# A nanobody against the antirestriction protein ArdR

On ArdR, an antirestriction protein from the Pseudomonas syringae group, the nanobody covers a surface built from strands, helices and the loops beside them. Exposed tryptophans and tyrosines make up much of this patch, and charged side chains line one flank.

Target sequence: MQQLIEALRSTAAKWRAGNLEYREGVVLIWQGAVYGWKDSLRDPSDENPGVYAVNETDHIFIAEGGDECNGAKCWVAAVLDNK

Starting nanobody: QVQLQESGGGLVQAGGSLRLSCAASGSTSIFNEMGWYRQAPGKLRELVAAIFSPGGKDYADSVKGRFTISRDNAKNTVYLQMNSLKAEDTAVYYCNAKNFLIEGTQDYWGQGTQVTVSS

Backbone model:
């Protein structure tokens, strides 16, 4: 989990460094590559389950639940602690 | 090189429906994102709907539940089904395609198609 989080933050940061007009919002990542950007984290049913979102303060979210046809059920913070 | 050709615009009565199409040429791969923006006189261009390569979507709040975006990858074409049209939907609608490269986002735009909703 920590290595994945660090990789996602690095990928988003590298992309933002080359795309300065995209300062706020969330960077969208699928299979290790940026495929999109949205100005806010919203509407999980519009997302393919399993995509990641990284906001401008390096918080990471995953679209969980649902299926490809109906989209995800929720955005979940990708943190290590679930005890 | 990359060219986007819109079709399907026109005049329609409030409550009616239109279907916009945008065919992309000059690219051998699918874009990270294809979608529609609109601009009414005196207003800024705003996102209407987008569809992303993994299948995700993005809708403006003002059109959610009324508009549906879809894509035919074999034809490299994106569609916007617009139902329950309102006067405030009147605008020029622009097709857009994007690739989100590390060195900068590639942006491609169509010429625009007028949609006019009469009361």
């Amino acid at each position: 989990m920590q290595q994945l989080i660090e990789a996602l933050r690095s990928t988003a940061a590298k992309w933002r460094a080359g795309n300065l007009e995209y300062r706020e919002g969330v960077v969208l990542i699928w299979q290790g590559a940026v495929y999109g950007w949205k100005d806010s984290l919203r509407d999980p049913s519009d997302e393919n389950p399993g995509v990641y979102a990284v906001n401008e303060t390096d918080h990471i979210f995953i679209a969980e639940g649902g299926d490809e046809c109906n989209g995800a059920k929720c955005w979940v913070a990708a943190v290590l602690d679930n005890k | 090189q990359v060219q986007l050709q819109e079709s399907g615009g026109g005049l329609v009565q409030a409550g009616g429906s239109l279907r916009l199409s945008c065919a992309a040429s000059g690219s051998t791969s699918i874009f990270n994102e294809m979608g529609w923006y609109r601009q009414a006189p005196g207003k800024l261009r705003e996102l209407v709907a987008a569809i992303f390569s993994p299948g995700g979507k993005d809708y403006a709040d003002s059109v959610k539940g009324r508009f549906t975006i879809s894509r035919d990858n074999a034809k490299n074409t994106v569609y916007l089904q617009m139902n329950s049209l309102k006067a405030e939907d009147t605008a020029v609608y622009y097709c857009n395609a994007k690739n989100f490269l590390i060195e900068g986002t590639q942006d491609y735009w169509g010429q625009g198609t007028q949609v006019t909703v009469s009361s």

Numbering runs sequentially along each chain, without an antibody scheme. All structures and outcomes here are a model's predictions, and none is a laboratory measurement. Replacements are always in the binder, and each candidate is built from the running best and compared with it.

Candidate 1 is F52W/E103I/T105S. In CDR2, F52 rests on target Y35, G36 and K38. In CDR3, E103 grazes target G18, while T105 hydrogen-bonds to N19 and lies against Y22. The candidate ranks far below the starting design and cannot be placed reliably on ArdR. Tryptophan may be too bulky at 52, though the other replacements could equally be responsible.

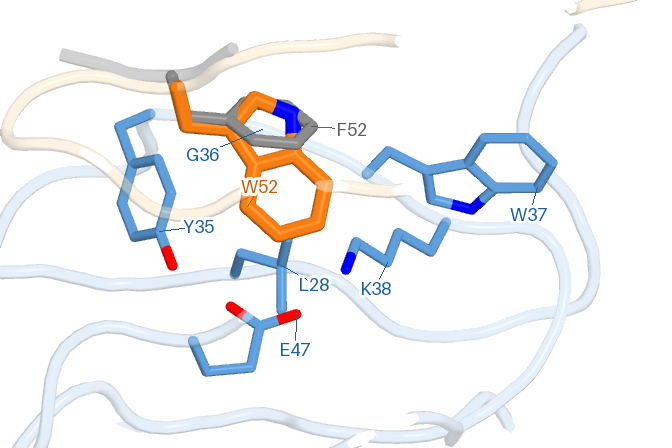
F52W laid onto the earlier pose, with the old side chain gray, the new one orange, and target residues including Y35, G36 and K38 blue. Dashes in these pictures mark polar contacts in a single prediction; only those that persist from model to model count as bonds in the text.

Candidate 2 is N32D/S53R/T105V. N32 in CDR1 leans on target Y35, which S53 in CDR2 only brushes, and T105 meets target N19 and Y22. The modelled interface improves, making this the running best. D32 stays on target Y35, and R53 grazes W30. V105 gives up one hydrogen bond to target N19, keeps the backbone one, and touches both W15 and Y22. Binder P54 also gains target V51, and F100 gains V34 and W37. Valine has a methyl where threonine has a hydroxyl, which plausibly suits aromatic neighbours, but its contribution is not isolated.

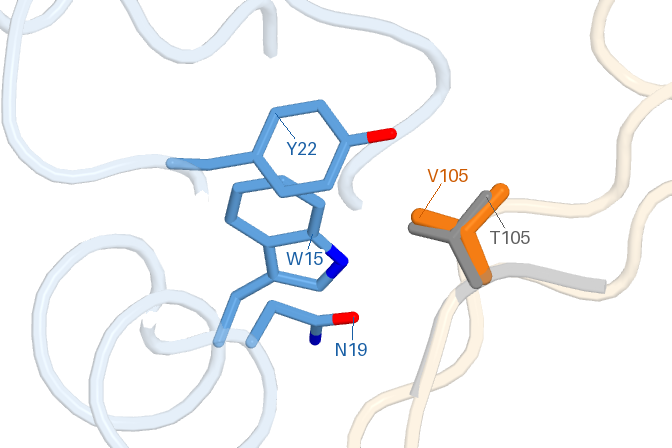
T105V beside target W15, N19 and Y22.

Candidate 3 is S29F/D32N/V105T. S29 in CDR1 has no lasting contact, D32 touches target Y35, and V105 lies against target W15 and Y22. It underperforms badly in silico, with no dependable binding geometry. R53 is still present, so it appears unable to offset the two reversions and the added phenylalanine.

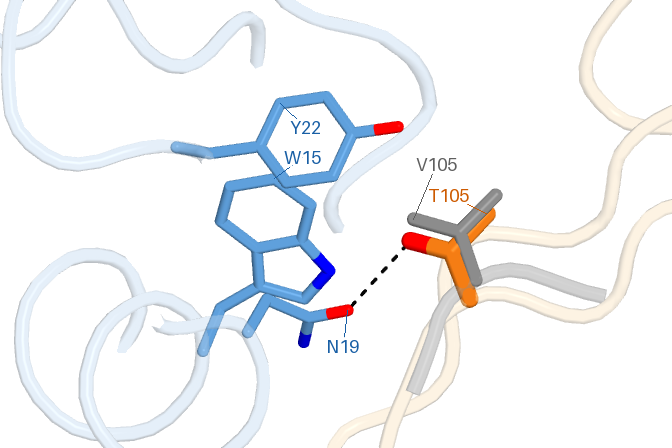
V105T with target W15, N19 and Y22.

Candidate 4, D32T/I102L, alters the contact with target Y35 and a CDR3 residue that makes a backbone hydrogen bond to target N19. It is far inferior by the score, and its placement is uncertain. Losing the aspartate or changing the branching at 102 might unsettle a loop.

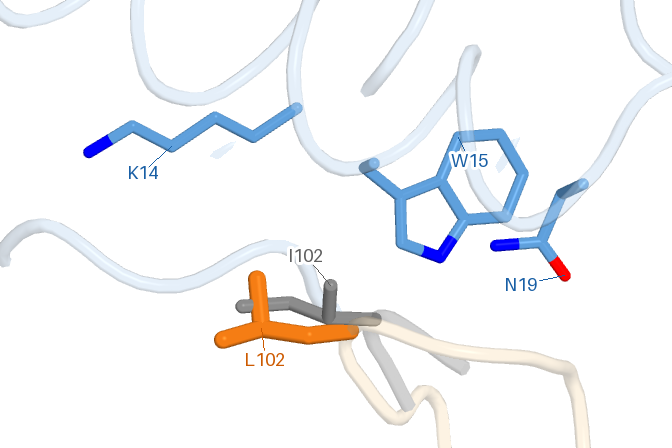
I102L near target K14, W15 and N19.

Candidate 5 is R53Y/Y59L, both in CDR2. R53 skims target W30, and Y59 skims target R42 and D46. The ranking is essentially unchanged, so candidate 2 remains the running best. Y53 settles against target W30 and Y35, and L59 brushes D46, but binder P54 loses target V51 and F100 loses V34. The gains and losses may cancel.

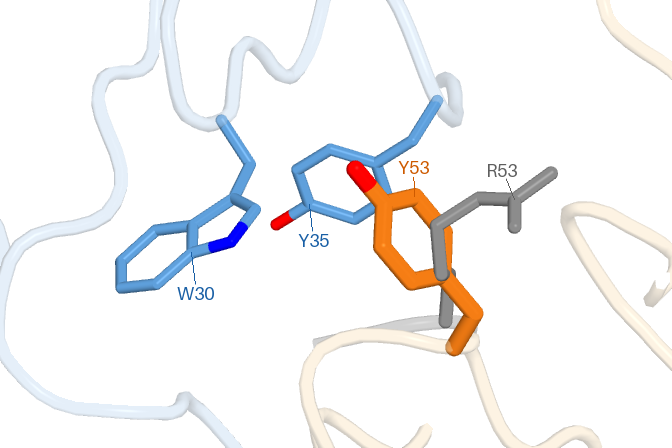
R53Y beside target W30 and Y35.

Candidate 6 is D32N/R53S/K57R. D32 and R53 sit by target Y35 and W30, while K57 in CDR2 makes backbone hydrogen bonds with target K38 and D46. It ranks much lower, and no convincing complex emerges. V105 is retained, so valine there seems insufficient in this combination.

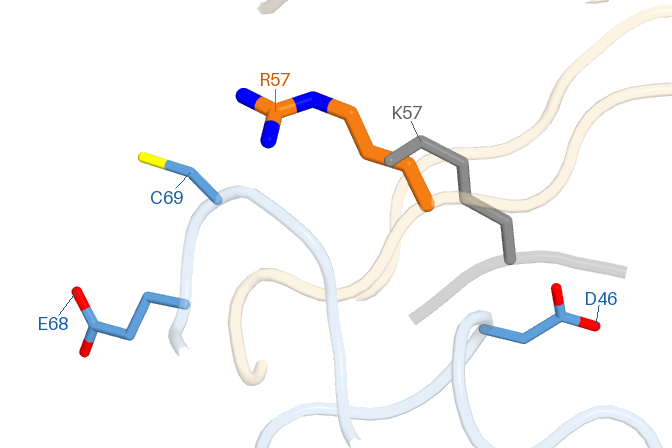
K57R with target D46, E68 and C69.

Candidate 7 is F52L/L101F. F52 covers target Y35, G36 and K38, and L101 in CDR3 forms backbone hydrogen bonds to target W15 and N19. It is predicted to bind far worse, in no clear orientation. Position 52 may need a flat ring of suitable size, or 101 may lack room for one.

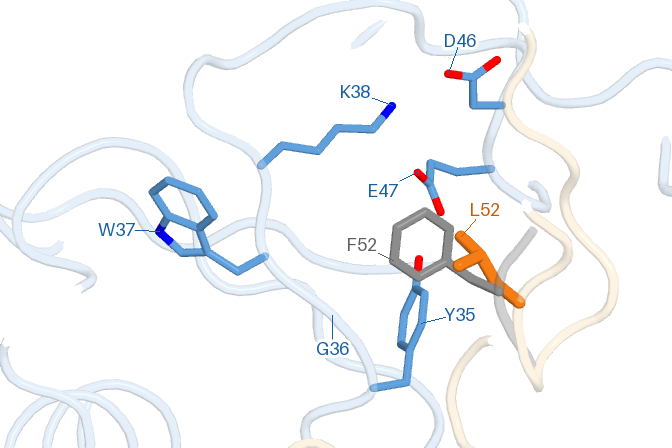
F52L among target Y35, G36 and K38.

Candidate 8 is F52H/G56S/F100L. F52 rests on the target strand around Y35, and G56 in CDR2 grazes target D46 to N48. F100 in CDR3 spans target W15 and V34 to W37. The modelled interface deteriorates sharply, leaving the pose unresolved. A smaller nonpolar surface at 52 and 100 is a plausible cause.

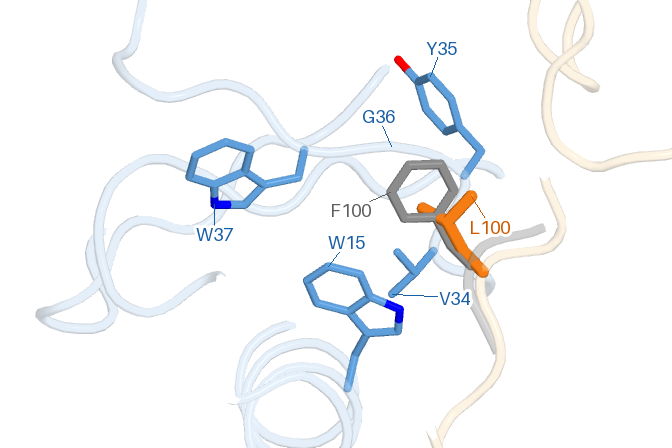
F100L with target W15 and V34 to W37.

Candidate 9 is D32M/P54M/L101Y. D32 touches target Y35, P54 in CDR2 nestles among target W30, Y35, N48 and V51, and L101 bonds to target W15 and N19. This combination falls far down the ranking, without a trustworthy pose. Flexible methionine may fail to hold the turn that proline shapes.

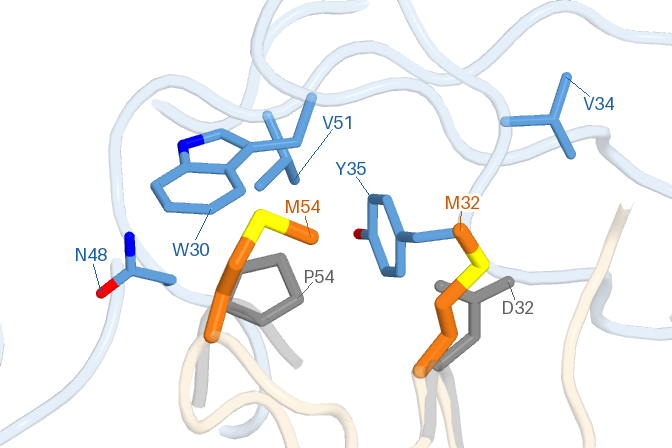
P54M and D32M laid onto the earlier pose, near target W30, Y35 and V51.

Candidate 10, D32V/K57N, changes one residue lying on target Y35 and another with backbone bonds to target K38 and D46. It greatly underperforms in silico. The complex is too uncertain for contacts to explain why.

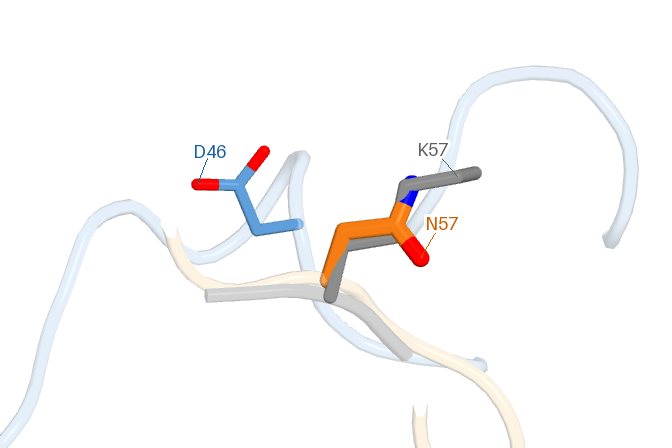
K57N laid onto the earlier pose, beside target D46.

Candidate 11 is K57R/V105T. K57 bonds to target K38 and D46, and V105 contacts target W15, N19 and Y22. By the score it is much inferior. R57 keeps only the D46 bond, and T105 trades target W15 for another hydrogen bond to N19. Binder F52 loses target G36 and K38, while binder D58 stops packing against K38 and approaches target D43 and D46. Repulsion between these acids and reduced packing probably both contribute.

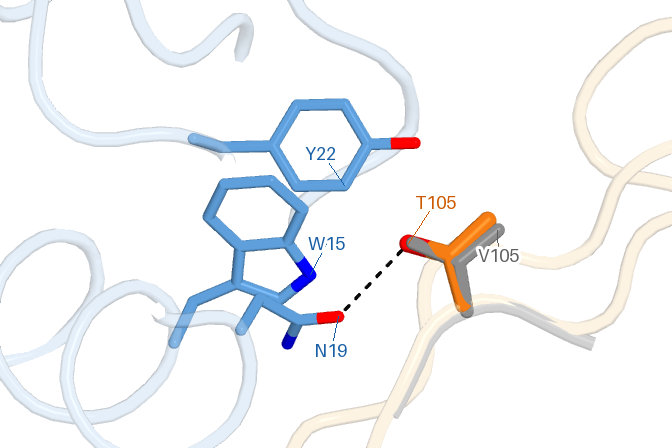
V105T next to target W15, N19 and Y22.

Candidate 12 is F52Y/I102P. F52 lies over target Y35, G36 and K38, and I102 has a backbone bond to target N19. It outperforms candidate 2 in silico and becomes the running best. Y52 contacts target Y35, K38 and E47, P102 keeps the N19 bond, and binder R53 gains target Y35. Tyrosine's hydroxyl may suit the polar flank, and proline may stiffen CDR3. There are apparent costs: binder K57 loses its bond to target K38, and binder D58 loses a salt bridge with target R42 and nears D46.

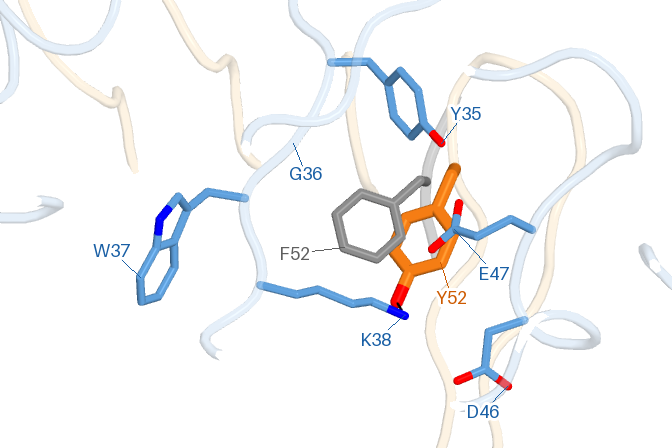
F52Y among target Y35, K38, D46 and E47.

Candidate 13 is K57R/D58H. K57 pairs backbone to backbone with target D46, and its CDR2 neighbour D58 forms a salt bridge with target K38 while lying close to D46. The pair ranks higher and is carried forward. R57 preserves the backbone bond and H58 hydrogen-bonds to target D46, although binder Y52 loses target K38 and E47. Swapping a repelling acid for a hydrogen-bond partner is a likely explanation, but the two replacements are not separated here.

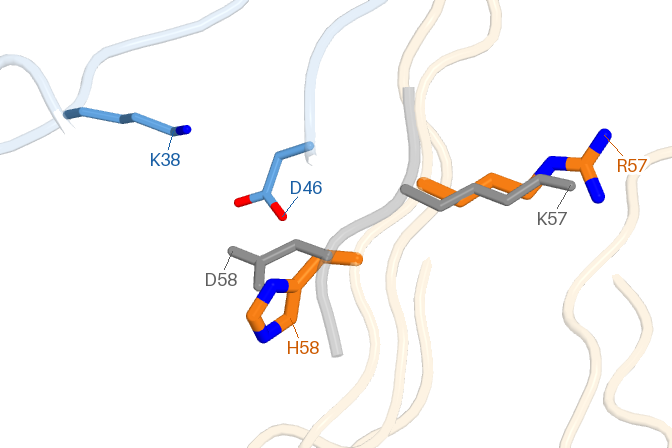
D58H and K57R beside target K38 and D46.

Candidate 14 is P54M/R57K. P54 sits against target W30, Y35 and V51, and R57 holds the backbone of target D46. Predicted binding is far worse, and the nanobody finds no definite position. Both candidates containing M54 fare poorly, which suggests, without proving, that the proline matters.

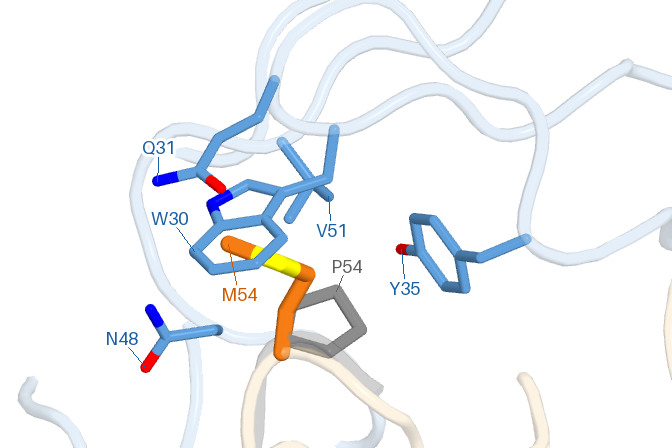
P54M laid onto the earlier pose, near target W30, Y35 and V51.

Candidate 15 is Y52F/H58D/P102F. Y52 touches target Y35 and D46, H58 bonds to that same D46, and P102 bonds to target N19. The modelled interface deteriorates greatly. F102 adds packing on target T11, K14 and W15, but F52 retains only Y35, and D58 again faces the like charge of target D46. The extra packing apparently cannot make up for the repulsion or the lost hydroxyl and proline.

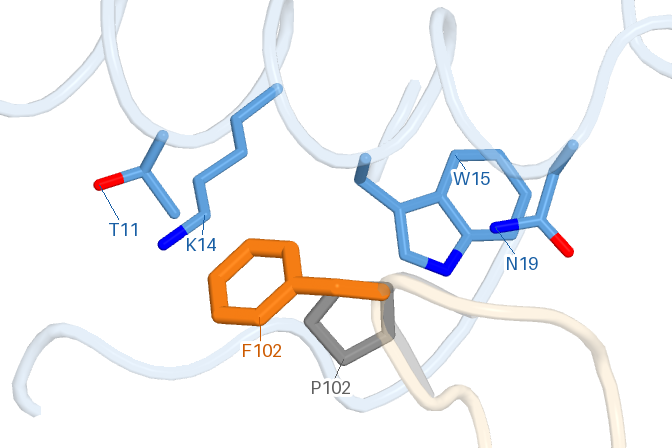
P102F with target T11, K14, W15 and N19.

Candidate 16 is D32S/E103R. D32 rests on target Y35, and E103 lightly touches target G18 and N19. It ranks far lower. S32 still meets Y35 and R103 still grazes G18, so the contacts do not explain the drop.

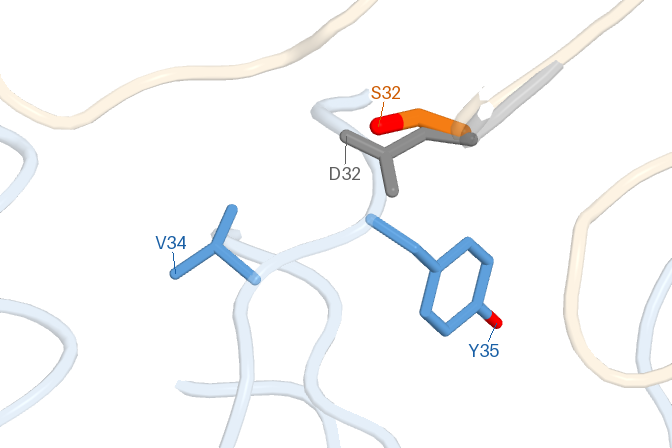
D32S beside target V34 and Y35.

Candidate 17 is D32I/L101N/V105I. D32 contacts target Y35, L101 bonds to target W15 and N19, and V105 meets target N19 and Y22. It underperforms heavily in silico and yields no reliable arrangement. Losing D32 again accompanies a large drop, though the CDR3 replacements may share the blame.

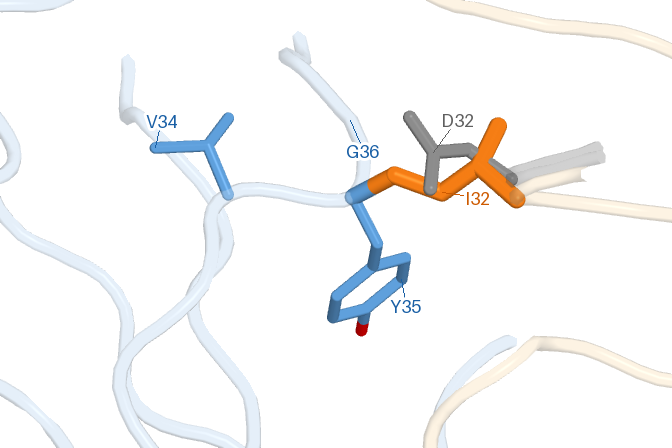
D32I near target V34, Y35 and G36.

The overall best is candidate 13, which carries N32D/F52Y/S53R/K57R/D58H/I102P/T105V. It ranks far above the start, and its interface is predicted with confidence.

Final sequence: QVQLQESGGGLVQAGGSLRLSCAASGSTSIFDEMGWYRQAPGKLRELVAAIYRPGGRHYADSVKGRFTISRDNAKNTVYLQMNSLKAEDTAVYYCNAKNFLPEGVQDYWGQGTQVTVSS

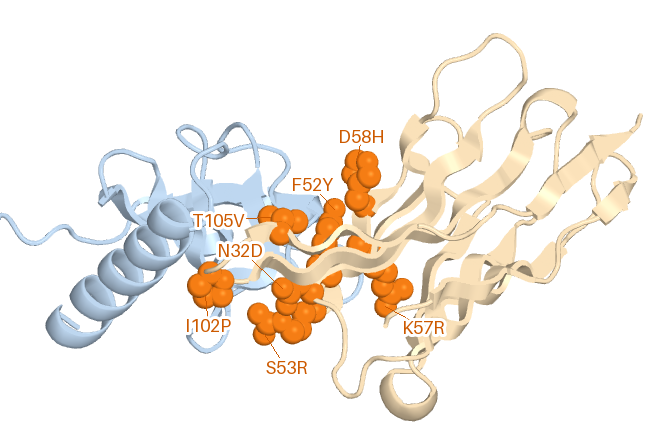
The whole final complex, with the target pale blue, the binder pale orange, and side chains that differ from the start as orange spheres.

The predictions favor a binder that surrounds target Y35 with D32, Y52, R53, P54 and F100. They point to aromatic rings at 52 and 100 and a compact proline at 54. Position 53 appears to accept tyrosine as well as arginine, which in the final model lies on target W30 and hydrogen-bonds to the backbone of A33 and V34. Target D46 is best met by a backbone bond from 57 and a hydrogen-bonding side chain such as histidine at 58; arginine at 57 is favored only alongside that histidine. In CDR3, the preferred L101, P102 and V105 keep backbone bonds to target N19, with the small nonpolar valine against Y22.

The same predictions argue against an acid facing target D46, against tryptophan, leucine or histidine at 52, and against replacing binder D32, P54, F100, L101 or V105. Because every candidate combines replacements, each of these preferences remains an inference.